Designing an antibody Fv against a Nif11 domain-containing protein

A tryptophan, set in a helix between two lysines and a run of leucines, is the most distinctive residue at this site. The target is a Nif11 domain-containing protein from Enterobacterales, possibly just one domain of it. All structures and binding outcomes here come from computer prediction, and none is measured.

Target sequence: MSVPLFEQFYQQGKKDKLAGVSREQAQQQADYFSSPAFLDAIQRESEFAGKTYSQSQNKKWRLLLSQEAAGAYWDGYEGRK

Starting Fv: VH: QVQLQESGPGLVKPSETLSLTCTVSGGSISTRNWTWIRQPPGKGLEWIGYIISQEVSDYNPSLKSRVTISVDTSKSQFSLKLSSVTAADTAVYYCATRHLASETLRLYLDVWGHGTTVTVSS VL: DIQMTQSPSSVSASVGDRVTITCRASQGIDKALAWYQQKPGKAPKLLIYAASTLQSGVPSRFSGSGSGTDFTLTISSLQPEDFATYYCQQLDPDGSTFGQGTKVEIK

Here is the predicted structure of the unmutated complex.
């Protein structure tokens, strides 16, 4: 990847705002970052790939992934620096 | 370009609350992890805790009952409160963060403040 | 809670020497380990993350290795500016801890 992982979500939020994506539609995009499909894909492509975690550790890491991705997206959409 | 600077009282009396602020400047970065570390005189680094956004935090178990970390995004600041201090809490306190451009999800600390000395004394 | 044990506590070496510092985790942490350099009166500086990945701007004489519980920081040819204290840090999902530090002194 030539662009850092969470920087991509920040830029997508910024792009969506400029394109006129409504706040309701932006919320749908942000909700995707909690989906198993997203979290499974990111976990495969991140520092977690190939690592075995306990069930409680895995839940914590997936929550952090979800919150970081959604946060970066909303920061871009809201124009936060 | 992101810069961190700790501020707060350098002297705190025993049993009172230590309160520090970290001010973020020098860049437009949406970092969402805010970490405090301390170092007693002549000793090693001790991780205090971090907060990601205002909803996810984790604290050093030995300090958990006395520590609160909070964020004020409108002021580009985050803060540390440590209650019921004793002489053992005398240390240099650092704020630190992970730069948003980092490719890792781990909280490796690549941006550090300069540190501020807090002395707990009668 | 994961304990990090560094050794040695200090080392005295000459310019040009190979210096090896080790860090052992009380349980497996895969490659979730960072190394920091701290000079007197200064904040720590990140040298290596993910056990072996060199941070931008860090000289190539620094290298890291290991996975699981045993990790090594190596300085292949010690320079006068490498006088410092070195810390490892683990970051598992439930928290973080630093090793107690290794002081490197140049003779």
């Amino acid at each position: 990847m030539s662009v850092p992982l969470f920087e991509q979500f920040y830029q997508q939020g910024k792009k969506d705002k400029l394109a006129g994506v409504s706040r309701e539609q932006a919320q749908q995009q942000a909700d995707y970052f909690s989906s198993p499909a997203f979290l499974d894909a990111i976990q495969r492509e991140s520092e977690f790939a190939g690592k075995t975690y306990s069930q409680s550790q895995n839940k914590k890491w997936r929550l952090l992934l979800s919150q970081e991705a959604a946060g970066a997206y909303w920061d871009g959409y809201e124009g936060r620096k | 370009q992101v810069q961190l600077q700790e501020s707060g009282p350098g002297l705190v009396k025993p049993s009172e609350t230590l309160s520090l602020t970290c001010t973020v400047s020098g860049g437009s970065i949406s970092t969402r992890n805010w970490t405090w570390i301390r170092q007693p005189p002549g000793k090693g680094l001790e991780w205090i805790g971090y907060i990601i956004s205002q909803e996810v935090s984790d604290y050093n178990p030995s300090l958990k009952s006395r520590v609160t970390i909070s964020v004020d995004t409108s002021k580009s600041q985050f803060s540390l409160k440590l209650s019921s201090v004793t002489a053992a809490d005398t240390a240099v306190y650092y704020c630190a963060t992970r730069h948003l451009a980092s490719e890792t999800l781990r909280l490796y600390l690549d941006v550090w403040g300069h540190g501020t000395t807090v002395t707990v004394s009668s | 809670d994961i304990q990090m044990t560094q050794s040695p506590s200090s080392v005295s070496a000459s310019v040009g020497d190979r210096v090896t510092i080790t860090c052992r985790a009380s349980q497996g942490i895969d490659k979730a380990l960072a190394w920091y350099q701290q000079k007197p009166g200064k904040a720590p500086k990140l040298l290596i993350y993910a056990a072996s990945t060199l941070q931008s701007g860090v000289p190539s004489r620094f290298s890291g290795s290991g996975s699981g519980t045993d990790f090594t920081l190596t300085i292949s040819s010690l320079q006068p500016e490498d006088f410092a204290t070195y810390y490892c840090q683990q970051l598992d999902p439930d928290g973080s801890t630093f090793g107690q530090g290794t002081k490197v002194e140049i003779k």

Binder residues are marked HC (heavy chain) or LC (light chain), and unmarked residues, such as that tryptophan, W61, belong to the target. Numbering runs sequentially along each chain. Each variant is built on the best design so far and compared with it.

1. The first variant combines HC R98->L and HC A101->G in CDR-H3 with LC P93->V in CDR-L3. The starting Fv has no reliably modelled position on the target, so the old residues have no known partners. Predicted binding is greatly improved, and all three substitutions are carried forward. LC V93 lies against Q57, K60 and W61 and makes a backbone hydrogen bond to K60. HC L98 grazes L64 and E68, and HC G101 grazes F6. Replacing proline frees a backbone NH, and removing arginine may suit the greasy surface around L64, but the credit cannot be divided.

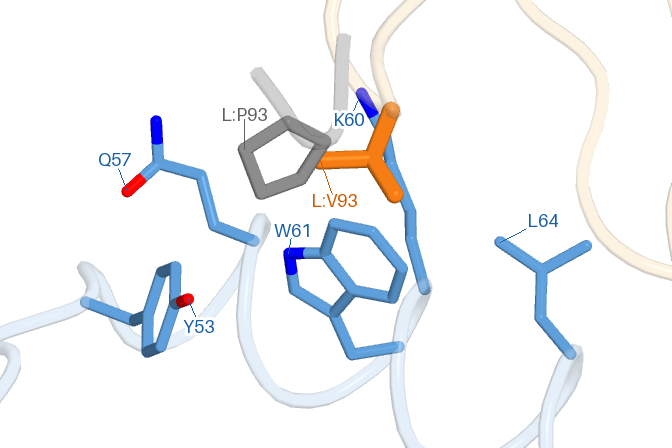
LC P93->V beside Y53, Q57, K60, W61 and L64, with the old side chain gray, the new one orange and target residues blue. In every panel, a dashed line is a polar contact in that particular model; only those that persist from model to model count as bonds in the text.

2. LC A32->D changes a CDR-L1 alanine that has no consistent contact with the target. Predicted binding is improved, so the aspartate stays. It forms a salt bridge with K51, and HC L105 gains contact with W61. The likely benefit is a negative partner for this loop lysine, which a methyl group cannot provide.

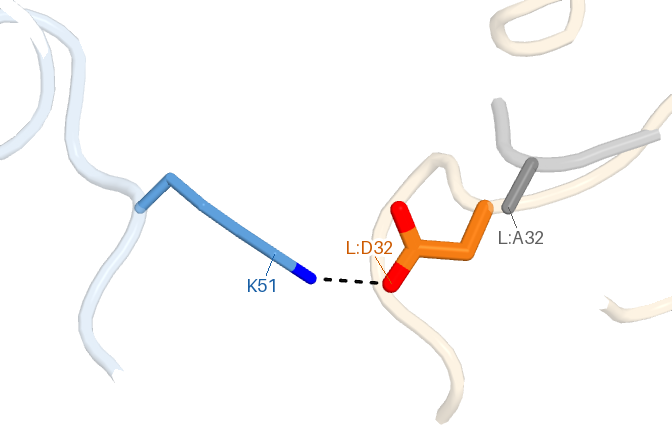
LC A32->D beside K51.

3. Next come HC N33->I in CDR-H1 and HC H99->N in CDR-H3. The asparagine rests on L64 and Q67, and the histidine hydrogen bonds to E68. The pair reduces predicted binding and is dropped. HC I33 retains only L64, HC N99 hardly reaches E68, and the backbone of HC L100 also loses its bond to E68. Leaving a carboxylate short of two partners is a plausible cost.

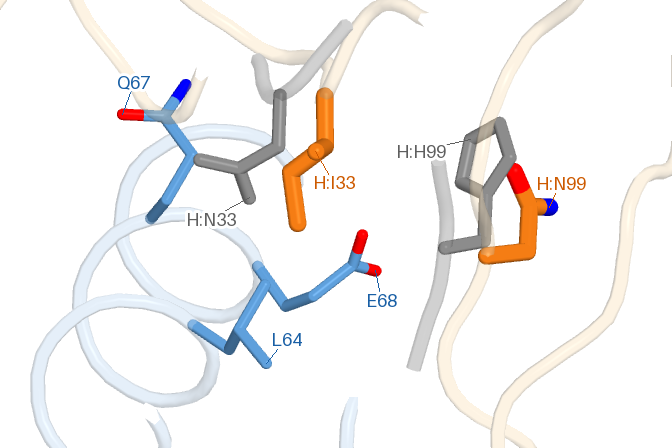
HC N33->I and HC H99->N with L64, Q67 and E68.

4. This variant carries HC G27->Y in CDR-H1, plus HC L98->Y and HC G101->L in CDR-H3. The glycines just brush R80 and F6, respectively, while the leucine sits against L64. Predicted binding is reduced. HC Y27 reaches D75 and HC Y98 still meets L64, but HC L101 finds no regular partner, and HC L105 comes away from W61. The added bulk may reshape CDR-H3, though no single substitution can be blamed.

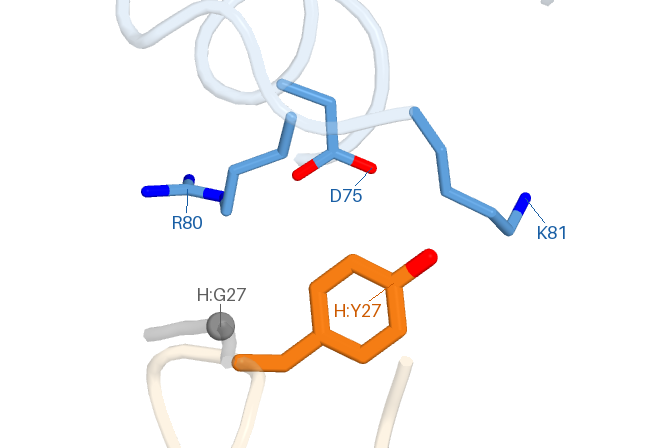
HC G27->Y near D75, R80 and K81.

5. HC E103->I and HC L105->N both fall in CDR-H3, where the glutamate skims P4 and the leucine lies on S46 and W61. Predicted binding is reduced here. HC I103 settles on P4, while HC N105 leaves W61 for F48. The HC H99 bond to E68 and the LC D32 bridge to K51 both disappear. A small amide is probably a poor replacement for leucine against a tryptophan ring.

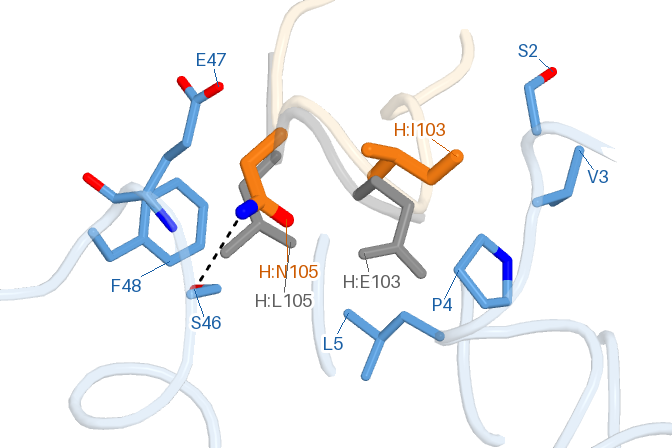
HC L105->N and HC E103->I with S2 to L5 and S46 to F48.

6. HC E103->F alone replaces the same glutamate, with its faint contact to P4. Predicted binding is essentially unchanged, and the glutamate is retained. The ring covers V3 and P4, while HC L100 loses some contact with E68. Since a hydrophobic residue is tolerated here, HC L105->N becomes the likelier cause of the previous result.

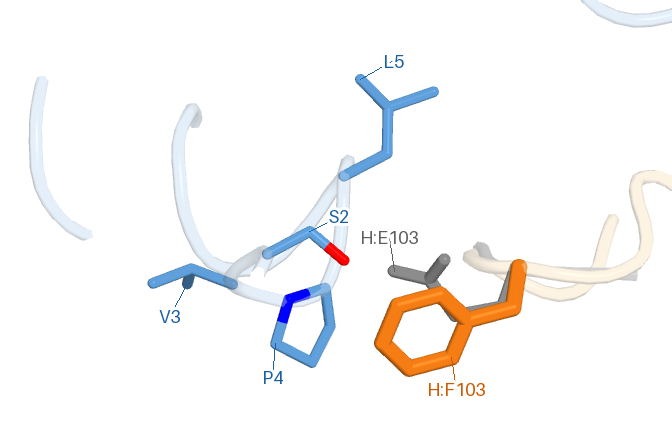
HC E103->F beside S2, V3, P4 and L5.

7. Three loops change with HC N33->K, HC D58->Q and LC D32->E. Beforehand, the asparagine touches L64 and Q67, the CDR-H2 aspartate lies against K60 in a salt bridge, and the LC aspartate pairs with K51. The result is reduced predicted binding. HC K33 bridges to E68 and LC E32 holds K51, but HC Q58 offers K60 only a hydrogen bond. The Fv shifts, breaking the backbone bonds from HC S30 and HC R32 to Q67 and the bridge from HC R32 to D75. The new charge pair apparently cannot make up for the rearrangement.

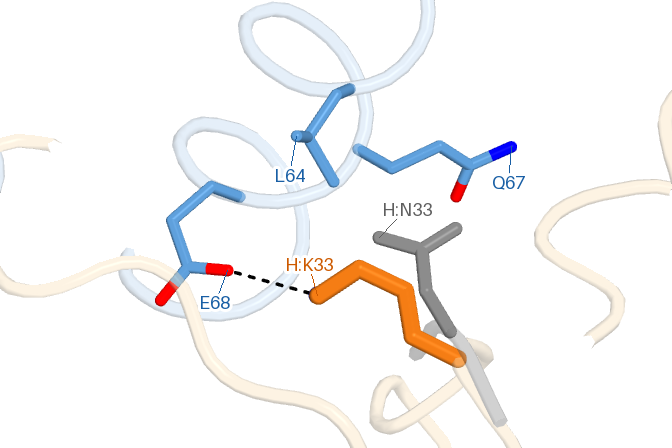
HC N33->K with L64, Q67 and E68.

8. HC S102->P in CDR-H3 is paired with LC D94->Q in CDR-L3. The serine hydrogen bonds to the backbone of L5 and F6, and the aspartate hydrogen bonds to Q57 and forms a salt bridge with K60. Together they reduce predicted binding. HC P102 rests on F6 and LC Q94 on Q57, but all those polar links are gone. Proline has no hydroxyl and glutamine no charge, so either could be responsible.

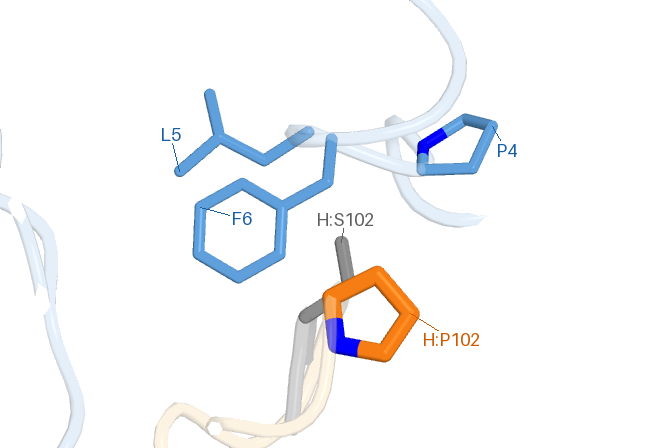
HC S102->P beside P4, L5 and F6.

9. HC S102->M changes only that serine, the partner of the L5 and F6 backbone. Predicted binding is again reduced. Methionine makes glancing contacts with V3, P4, F6 and E68, and HC H99 loses its bond to E68. With both proline and methionine in view, the likely requirement is a small hydroxyl group that can satisfy exposed backbone at the start of the helix.

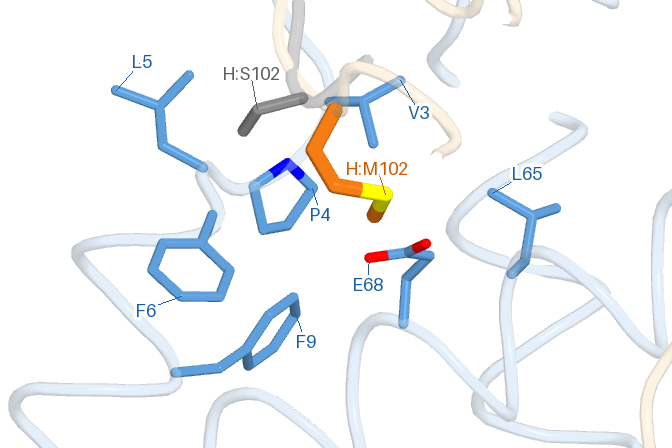
HC S102->M among V3, P4, L5, F6, L65 and E68.

10. In CDR-H2, HC S53->N replaces a serine that touches L63 and Q67. This leaves predicted binding about level, and it is not adopted. Asparagine contacts Q67 alone, and the backbone bond from HC R32 to Q67 is lost. Neither that bond nor the contact with L63 seems essential.

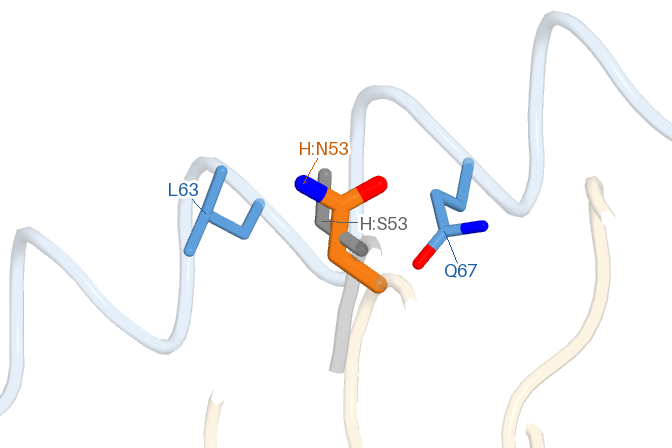
HC S53->N beside L63 and Q67.

11. HC S53->L alters the same neighbor of L63 and Q67, this time with HC L100->F. That CDR-H3 leucine nestles among F6, W61, L64, L65 and E68, with its backbone bonded to E68. Predicted binding is reduced. HC L53 touches Q67, and HC F100 keeps the leucine's neighbors but loses the hydrogen bond. HC N33 also slips off L64. The ring may be too bulky for this hollow, although its effect is not isolated.

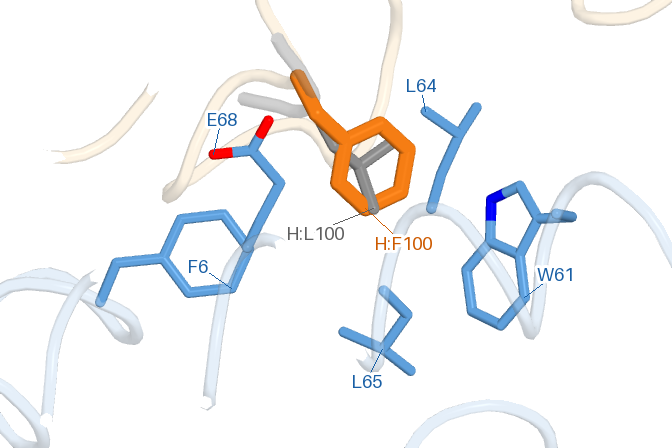
HC L100->F among F6, W61, L64, L65 and E68.

12. LC D92->S removes a CDR-L3 charge that has no lasting target contact. Predicted binding hardly moves, so the aspartate remains. Serine finds no partner either, although HC R106 now leans on K51. In this design the position appears to contribute little.

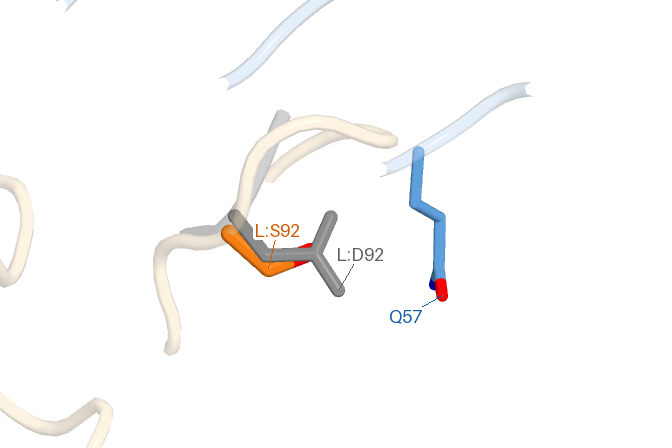
LC D92->S with Q57.

13. HC R32->L in CDR-H1 comes with HC I52->V and HC S53->I in CDR-H2. The arginine has a backbone bond to Q67 and a salt bridge to D75, but sits near the positive K81. The isoleucine touches L63 and L64, and the serine L63 and Q67. Predicted binding is about the same, and the set is left behind. HC L32 only grazes Q67, HC V52 meets L63, L64 and Q67, and HC I53 meets Q67. Relief from repulsion by K81 may offset the lost bridge. The tolerance of isoleucine at HC position 53 also points toward HC L100->F as the problem in variant 11.

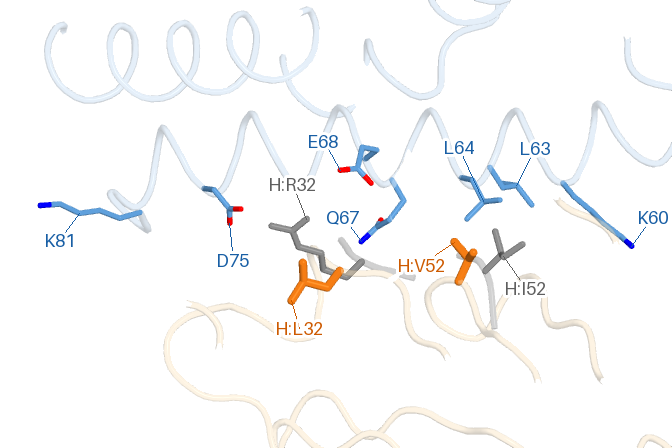
HC I52->V and HC R32->L with K60, L63, L64, Q67, E68, D75 and K81.

14. The substitutions here are HC N33->V, HC D58->W and HC R106->Y. The asparagine contacts L64 and Q67, the aspartate pairs with K60, and the CDR-H3 arginine lies close to the like charge of K51. Predicted binding is sharply reduced. The Fv no longer has a dependable modelled position, so no new contacts can explain the result. Swapping the partner of K60 for a large, neutral ring is one suspect among the three.

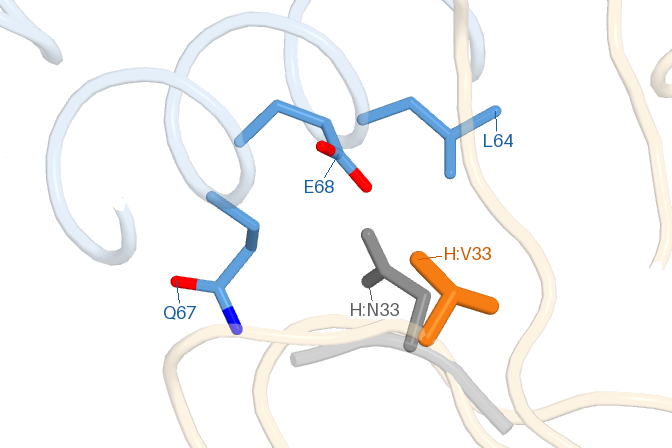
HC N33->V laid onto the earlier design's pose, with L64, Q67 and E68.

15. HC V56->T in CDR-H2 accompanies LC D30->N in CDR-L1. The valine lies on K60 and L63, and the aspartate is only just in reach of K51. Predicted binding is improved, and both are kept. HC T56 stays on K60, while LC N30 hydrogen bonds to the backbone of A49 and G50. An amide can donate to backbone carbonyls, which a carboxylate cannot. LC D92, previously idle, now bridges to K51 and hydrogen bonds to Y53. A closer fit to this target loop probably explains the gain, though the threonine may share in it.

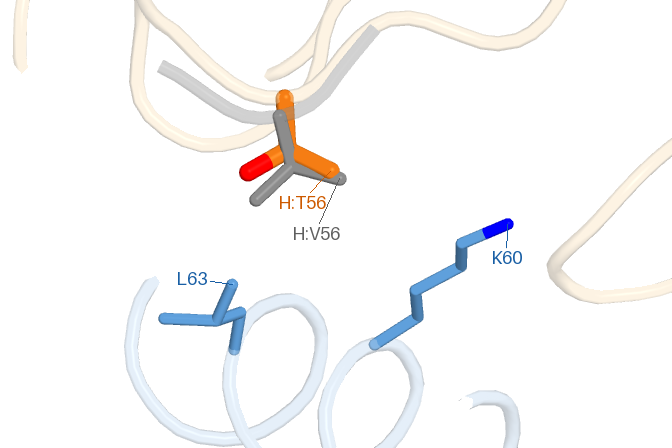
HC V56->T beside K60 and L63.

16. HC T31->V in CDR-H1 is combined with HC L100->P. The threonine lightly touches Q67, G71 and W74, while the leucine contacts F6, L64, L65 and E68 and bonds to E68 through its backbone. The combination reduces predicted binding. HC V31 rests on G71, and HC P100 keeps the same neighbors but has no NH to donate. LC D92 and LC V93 also pull away from Y53. As with phenylalanine, the missing bond to E68 is a likely contributor.

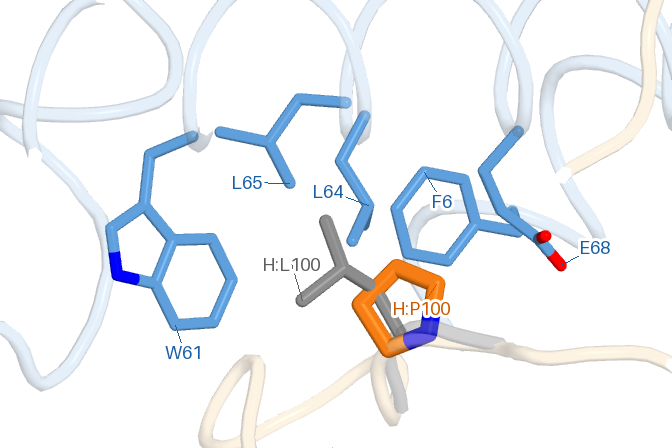
HC L100->P among F6, W61, L64, L65 and E68.

The best design overall is variant 15, which carries HC V56->T, HC R98->L, HC A101->G, LC D30->N, LC A32->D and LC P93->V. Its predicted binding is greatly improved over the start, with moderate confidence in the modelled interface.

Final Fv: VH: QVQLQESGPGLVKPSETLSLTCTVSGGSISTRNWTWIRQPPGKGLEWIGYIISQETSDYNPSLKSRVTISVDTSKSQFSLKLSSVTAADTAVYYCATLHLGSETLRLYLDVWGHGTTVTVSS VL: DIQMTQSPSSVSASVGDRVTITCRASQGINKDLAWYQQKPGKAPKLLIYAASTLQSGVPSRFSGSGSGTDFTLTISSLQPEDFATYYCQQLDVDGSTFGQGTKVEIK

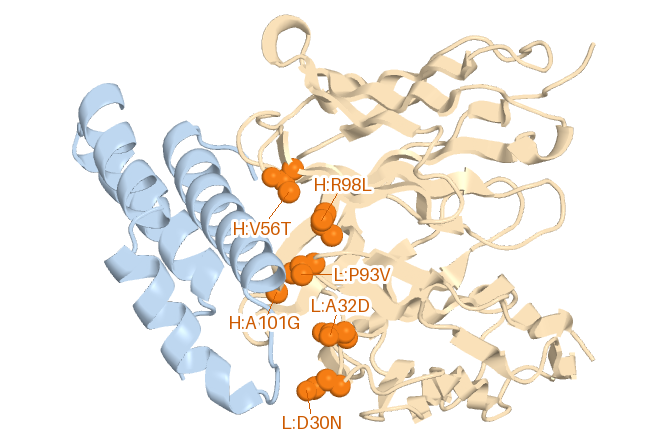
The whole final complex, with the target pale blue, the binder pale orange and side chains that differ from the start as orange spheres.

Against this target, the predictions favor medium-sized aliphatic side chains over the hydrophobic patch of F6, W61, L64 and L65. Leucines at HC 98, 100, 105 and 107 and valine at LC 93 fill that role.

Around the patch, they favor well-matched polar partners. E68 takes hydrogen bonds from HC H99 and the HC L100 backbone, and the backbone near F6 suits the small hydroxyl of HC S102. The lysines pair with aspartates, K51 with LC D32 and LC D92, and K60 with HC D58. LC N30 supplies an amide for the backbone of A49 and G50, and LC D94 bonds to Q57.

The predictions argue against trading these polar links for nonpolar contact, most clearly at HC S102. Variants that replace HC N33, HC D58, HC L100 or HC L105 also fare worse, although always alongside other substitutions. HC positions 53 and 103 tolerate change, but the replacements tried there bring no predicted gain.